# Reading a minibinder's interface with a PadR family regulator

The starting design is a 94-residue minibinder that rests its second and third helices, and the loop after them, against a PadR family transcriptional regulator. None of these binders has been made or assayed, so all structures and outcomes are computed predictions.

Target sequence: MLEQREKIATNIRKGVLEYCVLGSLANDDKYGLELAEELTKRHLTAGEGSLYPLLARMKTAGLVETRWEEGGAGRKRKYYSITERGRLMLKEFRSVWAEITTQVDELLGGQHGQGH

Starting binder sequence: SEIAFRFRKFILENIPIFRSDPEGLQLLIDAAEDAALYALDDAEKEGMNREEALALLRKLFEDMRDDWYKPMGMSDEEIEAFNEFFIEVYFLFQ

The predicted pose of the binder on its target:
Amino acid sequence: MLEQREKIATNIRKGVLEYCVLGSLANDDKYGLELAEELTKRHLTAGEGSLYPLLARMKTAGLVETRWEEGGAGRKRKYYSITERGRLMLKEFRSVWAEITTQVDELLGGQHGQGH
Amino acid sequence: SEIAFRFRKFILENIPIFRSDPEGLQLLIDAAEDAALYALDDAEKEGMNREEALALLRKLFEDMRDDWYKPMGMSDEEIEAFNEFFIEVYFLFQ
């Protein structure tokens, strides 16, 4: 059922969203709308409003920092940048994620019961 | 600024859990400001009128209720008071 599929996806997205933000910022500094648009395009958001409390926590934790820059229309925008601490966290996540996904795939493959 | 002072005064007077939690207070304000900045940027990009931009901001605040406001210890009444004050002072009168 489509509703049940979305519940599963939402729970998974909540667990990885912080690291997806770090990954996006590792490529380029972005302001909030750009971040939200990229994550939505990739179907990685847990909900539109969940990003902003997360960004506040990530800034307090030292994973990202902010600066104000002139926008194209003369209005200033708040840009987010990944910090060195954020890059280290992203590196750790990539290793952990690879390990977890490998183990999950093996467990689920064994559950198919056709490995004989 | 005058707006920032009114914000902190309102929160400290009306939401007692923040009287001893300055970090939590700052997190609350930062998250709400970031949501407002998103709503303003999206409204400009999409050509939203004022009513549509406000509806977007209210939706973002509702998305934050169970994942942010409630875990911080805010009651439903305190959440509504904060959201309405934020919209009145920060979003509508800028």
């Amino acid at each position: 059922m489509l509703e049940q599929r979305e519940k599963i996806a939402t729970n998974i997205r909540k667990g990885v969203l912080e690291y997806c933000v770090l990954g996006s910022l590792a490529n380029d500094d972005k302001y909030g709308l750009e971040l939200a648009e990229e994550l939505t395009k990739r179907h990685l958001t847990a909900g539109e409003g969940s990003l902003y409390p997360l960004l506040a926590r990530m800034k307090t934790a030292g994973l990202v920092e902010t600066r104000w820059e002139e926008g194209g229309a003369g209005r200033k925008r708040k840009y987010y940048s990944i910090t060195e601490r954020g890059r280290l966290m992203l590196k750790e996540f990539r290793s952990v994620w690879a390990e977890i996904t490998t183990q999950v795939d093996e467990l689920l493959g064994g559950q198919h019961g056709q490995g004989h | 600024s005058e707006i920032a002072f009114r914000f902190r005064k309102f929160i400290l007077e009306n939401i007692p859990i923040f009287r001893s939690d300055p970090e939590g207070l700052q997190l609350l304000i930062d998250a709400a400001e970031d949501a407002a900045l998103y709503a303003l940027d999206d409204a400009e990009k999409e050509g939203m009128n004022r009513e549509e931009a406000l509806a977007l901001l209210r939706k973002l605040f509702e998305d934050m209720r169970d994942d942010w406001y409630k875990p911080m210890g805010m009651s439903d009444e305190e959440i509504e008071a904060f959201n309405e004050f934020f919209i009145e002072v920060y979003f509508l009168f800028q």

The binder's second helix runs across target Leu33, Tyr52, Pro53 and Ala56, and offers acidic side chains to target Arg75, Arg77 and Lys78. Its third helix lies over target Glu48 and Gly49. Each candidate is built from and compared with the reference, the best design so far, which at first is the starting design.

## 1. K45W

What happens when tryptophan replaces binder Lys45 in the second helix?

K45W ranks far worse than the reference. Lys45 forms a salt bridge with target Glu37, which a bulky, neutral indole cannot reproduce. Losing that pairing may explain the drop, though the candidate has no reliable pose to confirm it.

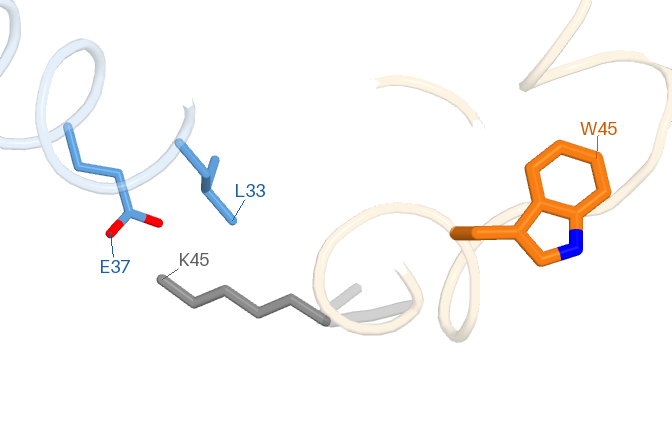
K45W laid onto the reference pose near target Leu33 and Glu37, with the old side chain gray, the new one orange and target residues blue. These views use one predicted model apiece and draw its polar contacts as dashes; some don't hold up in repeat predictions, and the text doesn't count them.

## 2. A35V+L60Y

How does the binder respond to larger side chains in both contacting helices?

A35V+L60Y scores far below the reference. Binder Ala35 sits against target Tyr52, and binder Leu60 against target Glu48. Either replacement could crowd the interface, but the new arrangement is uncertain and their effects cannot be separated.

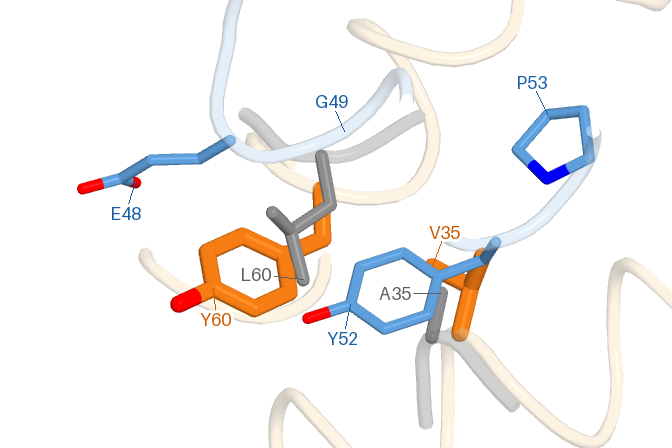
A35V+L60Y laid onto the reference pose, with target Glu48, Gly49, Tyr52 and Pro53.

## 3. D41Y

What does tyrosine do in place of binder Asp41 in the second helix?

D41Y is predicted to diminish binding. Asp41 touches target Tyr31 and Leu33 and forms salt bridges with target Arg75 and Arg77. The tyrosine cannot be placed with confidence, but it lacks the negative charge that probably suits this basic patch.

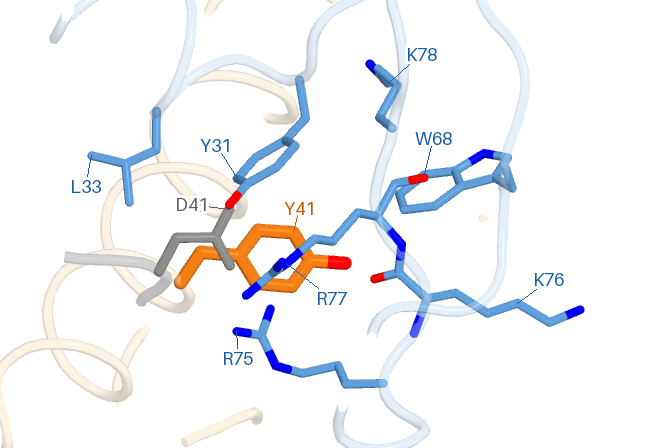
D41Y overlaid on the reference pose, with target Tyr31, Leu33, Arg75 and Arg77.

## 4. Y38H+W68E

What if binder Tyr38 becomes histidine and binder Trp68 becomes glutamate?

Y38H+W68E ranks far worse. In the reference, Tyr38 in the second helix meets target Leu33, Ala36 and Tyr52, while Trp68 in the loop covers target Pro53 and Arg57. No dependable pose emerges, and this candidate alone cannot show which substitution is responsible.

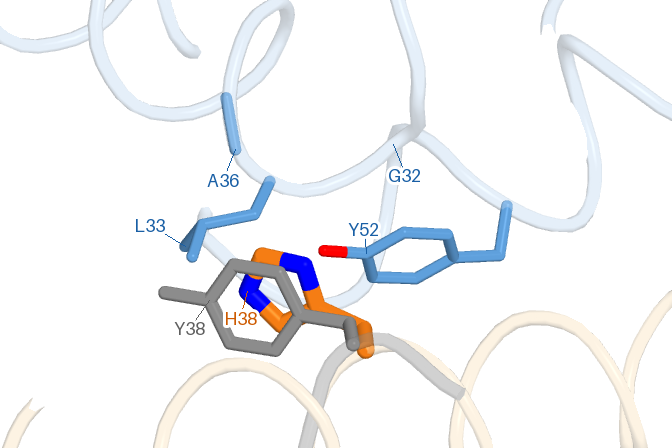
Y38H overlaid on the reference pose, with target Gly32, Leu33, Ala36 and Tyr52.

## 5. D34W

How does tryptophan fare in place of binder Asp34, midway along the second helix?

D34W is predicted to diminish binding sharply. Asp34 lies against target Tyr52, pairs with target Lys78 and hydrogen-bonds to target Tyr80. Tryptophan removes the charge and adds considerable bulk. With its placement unresolved, either could be the cause.

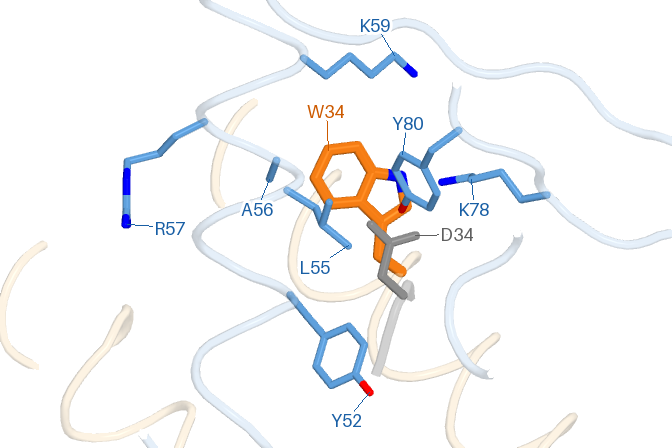
D34W laid onto the reference pose, with target Tyr52, Ala56, Lys78 and Tyr80.

## 6. Y38H

What does histidine at binder position 38 do on its own?

Y38H scores far above the starting design and becomes the reference. Histidine keeps the tyrosine's contacts with target Leu33 and Tyr52, trades target Ala36 for Glu48, and adds a hydrogen bond to Tyr52. The smaller ring seems to put a polar atom where the target can use it.

Elsewhere, binder Leu27, Ala31 and Asp63 gain contacts with target Arg57, Tyr52 and Gly47, respectively, while binder Asp67 loses a salt bridge to target Lys14. The result also points to W68E as the liability in candidate 4.

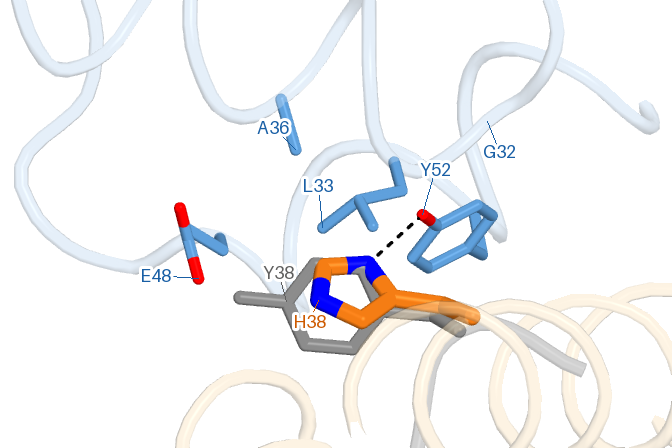
Y38H among target Gly32, Leu33, Ala36, Glu48 and Tyr52.

## 7. W68L

What follows when leucine replaces Trp68 in the binder's loop?

W68L ranks about level with the reference, which stays as it is. Leucine rests on target Pro53 as tryptophan does, and binder Met64 picks up a contact with target Gly49. A medium-sized nonpolar side chain appears sufficient to cover the proline ring.

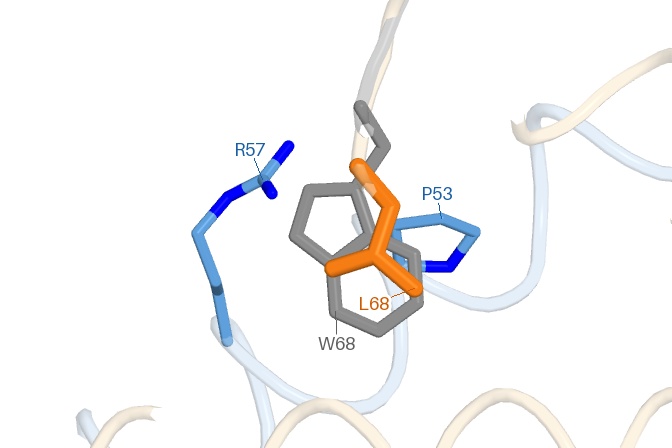
W68L beside target Pro53 and Arg57.

## 8. D34G

What comes of reducing binder Asp34 to glycine?

D34G is predicted to boost binding, and it joins Y38H in the reference. Glycine gives up the salt bridge to target Lys78 and the hydrogen bond to target Tyr80, and only grazes target Tyr52 and Tyr80. Meanwhile, binder Ser1 and Glu33 reach target Trp68, and binder Asp30 reaches target Ala56. Together with D34W, this suggests that space matters more here than charge, with a minimal residue letting its neighbours settle closer.

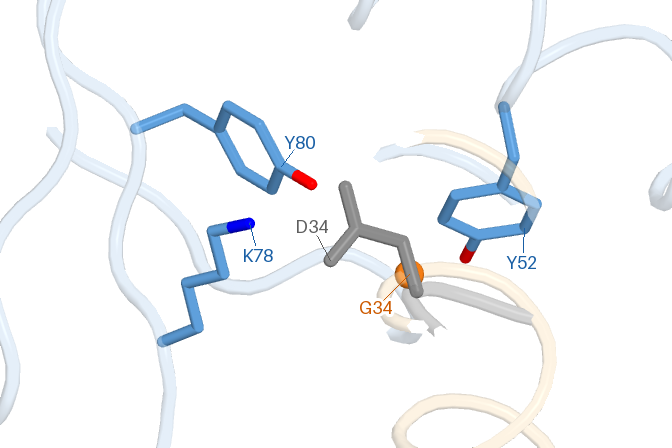
D34G with target Tyr52, Lys78 and Tyr80.

## 9. K59Y+D63A

What if Lys59 and Asp63 in the binder's third helix become tyrosine and alanine?

K59Y+D63A scores far below the reference. Binder Lys59 only brushes target Ala46. Binder Asp63, however, nestles against target Gly47 and Gly49, hydrogen-bonds to the backbone of target Glu48 and Gly49, and bonds to target Ser50 through its own backbone. Losing the aspartate is a plausible cause, but the pose is unreliable and neither substitution is tried alone.

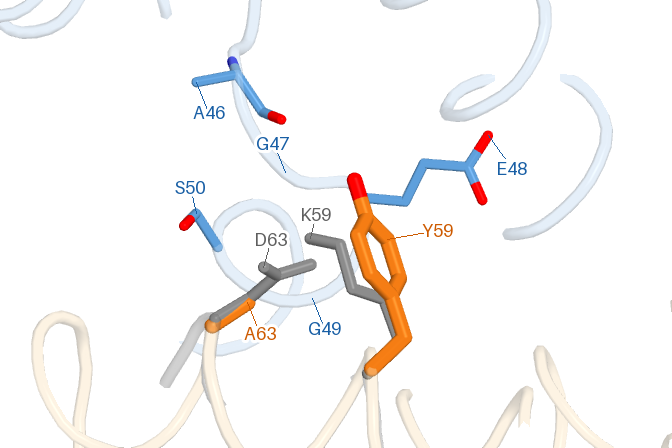
K59Y+D63A overlaid on the reference pose, along target Ala46 to Ser50.

## 10. F61G+W68L

How does leucine at binder position 68 fare alongside glycine in place of binder Phe61?

F61G+W68L ranks better, and both substitutions are carried forward. Position 61, in the third helix, has no consistent target contact before or after. Leu68 keeps target Pro53 but lets go of target Arg57. Binder Asp63, Met64 and Asp67 lose links to target Ser50, Gly49 and Lys14, respectively, and binder Asp42 approaches the like-charged target Glu48.

These contacts do not explain the gain. W68L alone is neutral on an earlier reference and F61G is never isolated, so the credit belongs to the pair.

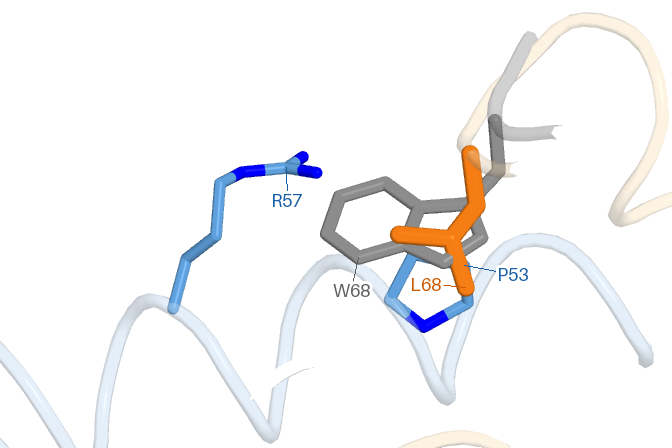
The W68L substitution, with target Pro53 and Arg57.

## 11. E44R

What is the effect of reversing the charge at binder Glu44 in the second helix?

E44R scores about the same as the reference and is not kept. The salt bridge to target Arg75 gives way to contact between like-charged arginines, and binder Asp41 also loses its bridge to Arg75. Pairing with this particular target arginine therefore seems to contribute little.

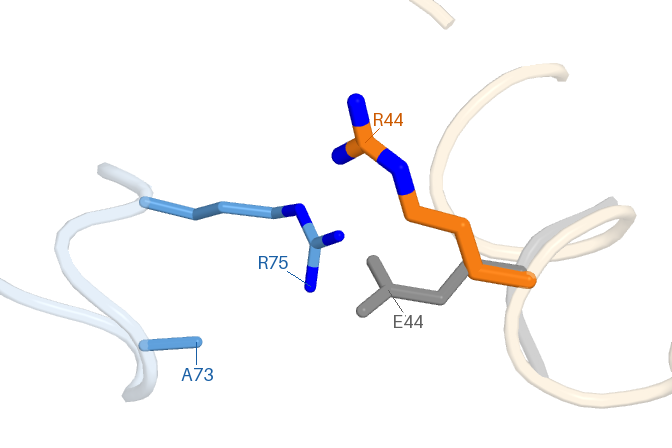
E44R near target Ala73 and Arg75.

## 12. H38F

How does phenylalanine compare with histidine at binder position 38?

H38F is predicted to diminish binding greatly. Phenylalanine still touches target Leu33, Glu48 and Tyr52, and adds target Ala36, but it cannot make the hydrogen bonds that histidine now forms with Glu48 and Tyr52. Binder Asp41 also slips off target Tyr31. Since tyrosine also trails histidine, the site probably rewards a compact ring with well-placed polar atoms over a larger aromatic surface.

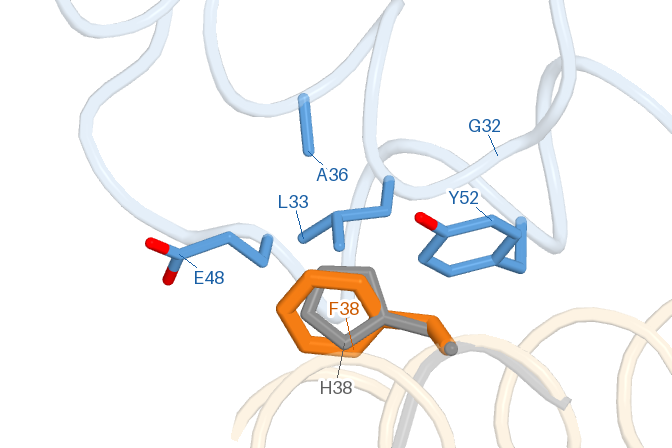
H38F among target Gly32, Leu33, Ala36, Glu48 and Tyr52.

## 13. L68G

What happens when Leu68 in the binder's loop becomes glycine?

L68G ranks far worse. Leucine covers target Pro53, whereas glycine has no side chain to offer, and the complex is no longer modelled with confidence. Given the similar showing of tryptophan and leucine, and the poor result of the pair containing glutamate, this position likely needs nonpolar bulk.

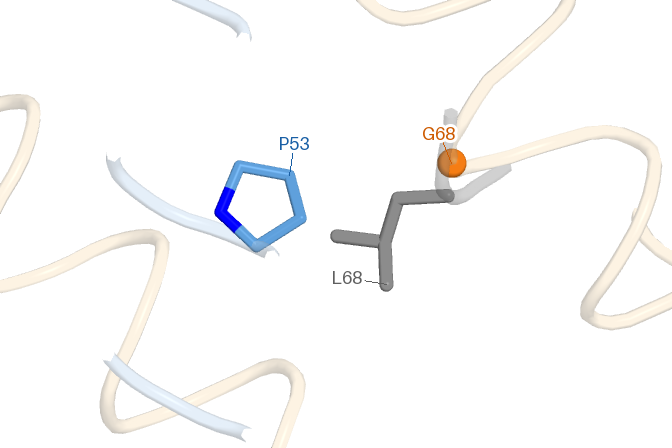
L68G laid onto the reference pose beside target Pro53.

## 14. D30M

What does methionine do in place of binder Asp30 in the second helix?

D30M scores far below the reference. Asp30 leans on target Ala56, and no trustworthy position is found for the methionine. The longer side chain may not fit, but that modest contact does not account for so large a drop.

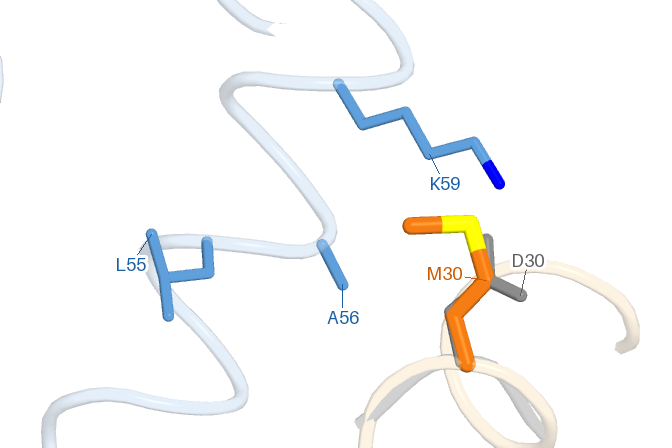
D30M overlaid on the reference pose, with target Leu55, Ala56 and Lys59.

## 15. A35E

How does the design respond to glutamate at binder Ala35?

A35E is predicted to diminish binding steeply. Alanine's methyl group sits against target Tyr52. The new pose is uncertain, but glutamate would bring bulk and a negative charge close to that ring and to target Glu48. A tight space would also be consistent with the earlier candidate containing A35V.

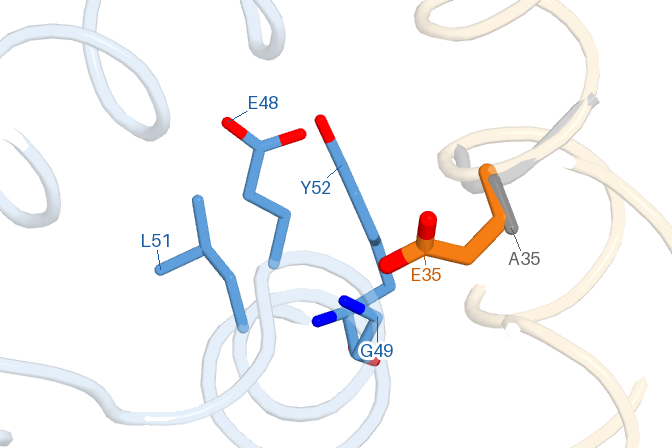
A35E laid onto the reference pose, with target Glu48, Gly49, Leu51 and Tyr52.

## 16. E33R

What if arginine replaces binder Glu33 in the second helix?

E33R ranks far worse than the reference. Glu33 lies against target Trp68 and forms a salt bridge with target Lys78. Arginine would turn that attraction into repulsion, a likely explanation even though its own contacts cannot be established.

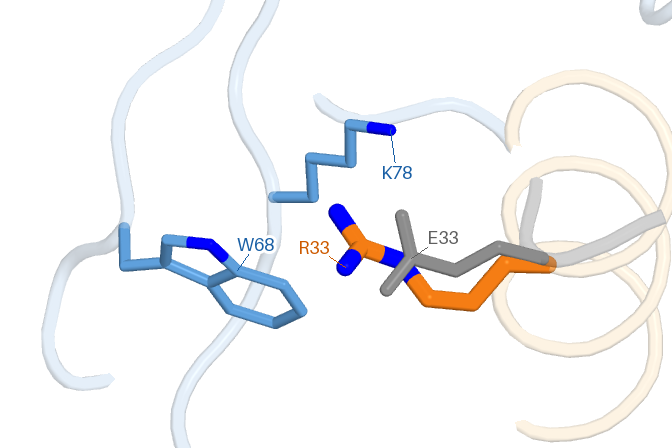
E33R overlaid on the reference pose, with target Trp68 and Lys78.

## What the target wants from a binder

The best design overall is candidate 10, which carries D34G+Y38H+F61G+W68L. It ranks far better than the starting design, and its interface is predicted with confidence.

Final binder sequence: SEIAFRFRKFILENIPIFRSDPEGLQLLIDAAEGAALHALDDAEKEGMNREEALALLRKLGEDMRDDLYKPMGMSDEEIEAFNEFFIEVYFLFQ

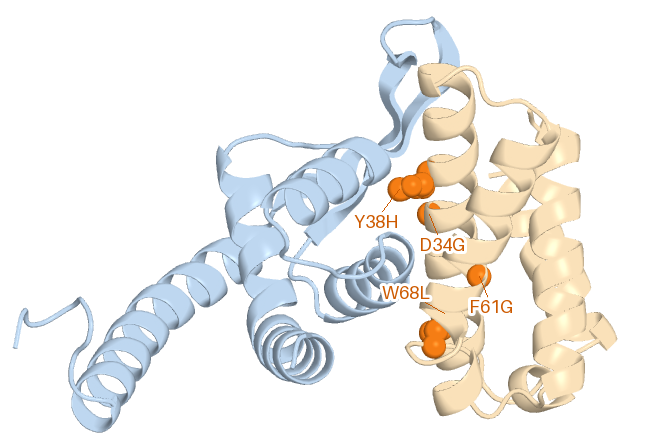
The whole final complex, with the target pale blue, the binder pale orange and side chains that differ from the start as orange spheres.

The predictions favor a second helix that fits closely around target Tyr52. Histidine at binder position 38 supplies hydrogen bonds to target Tyr52 and Glu48, while glycine at 34 and alanine at 35 appear to leave room for a close approach. They also favor acidic residues at binder positions 33 and 41, facing target Lys78 and Arg77, and lysine at 45, facing target Glu37. Aspartate is preferred to methionine at binder position 30, whereas position 44 tolerates either charge.

Beyond that helix, the predictions favor leucine or tryptophan at binder position 68 to cover target Pro53. Aspartate at binder position 63, bonded to the target backbone, and glycine at 61 are supported only by paired substitutions. The changes to avoid in the binder are added bulk at 34 or 35, phenylalanine or tyrosine at 38, a positive charge at 33, aromatic replacements for the charges at 41 and 45, and loss of the nonpolar side chain at 68.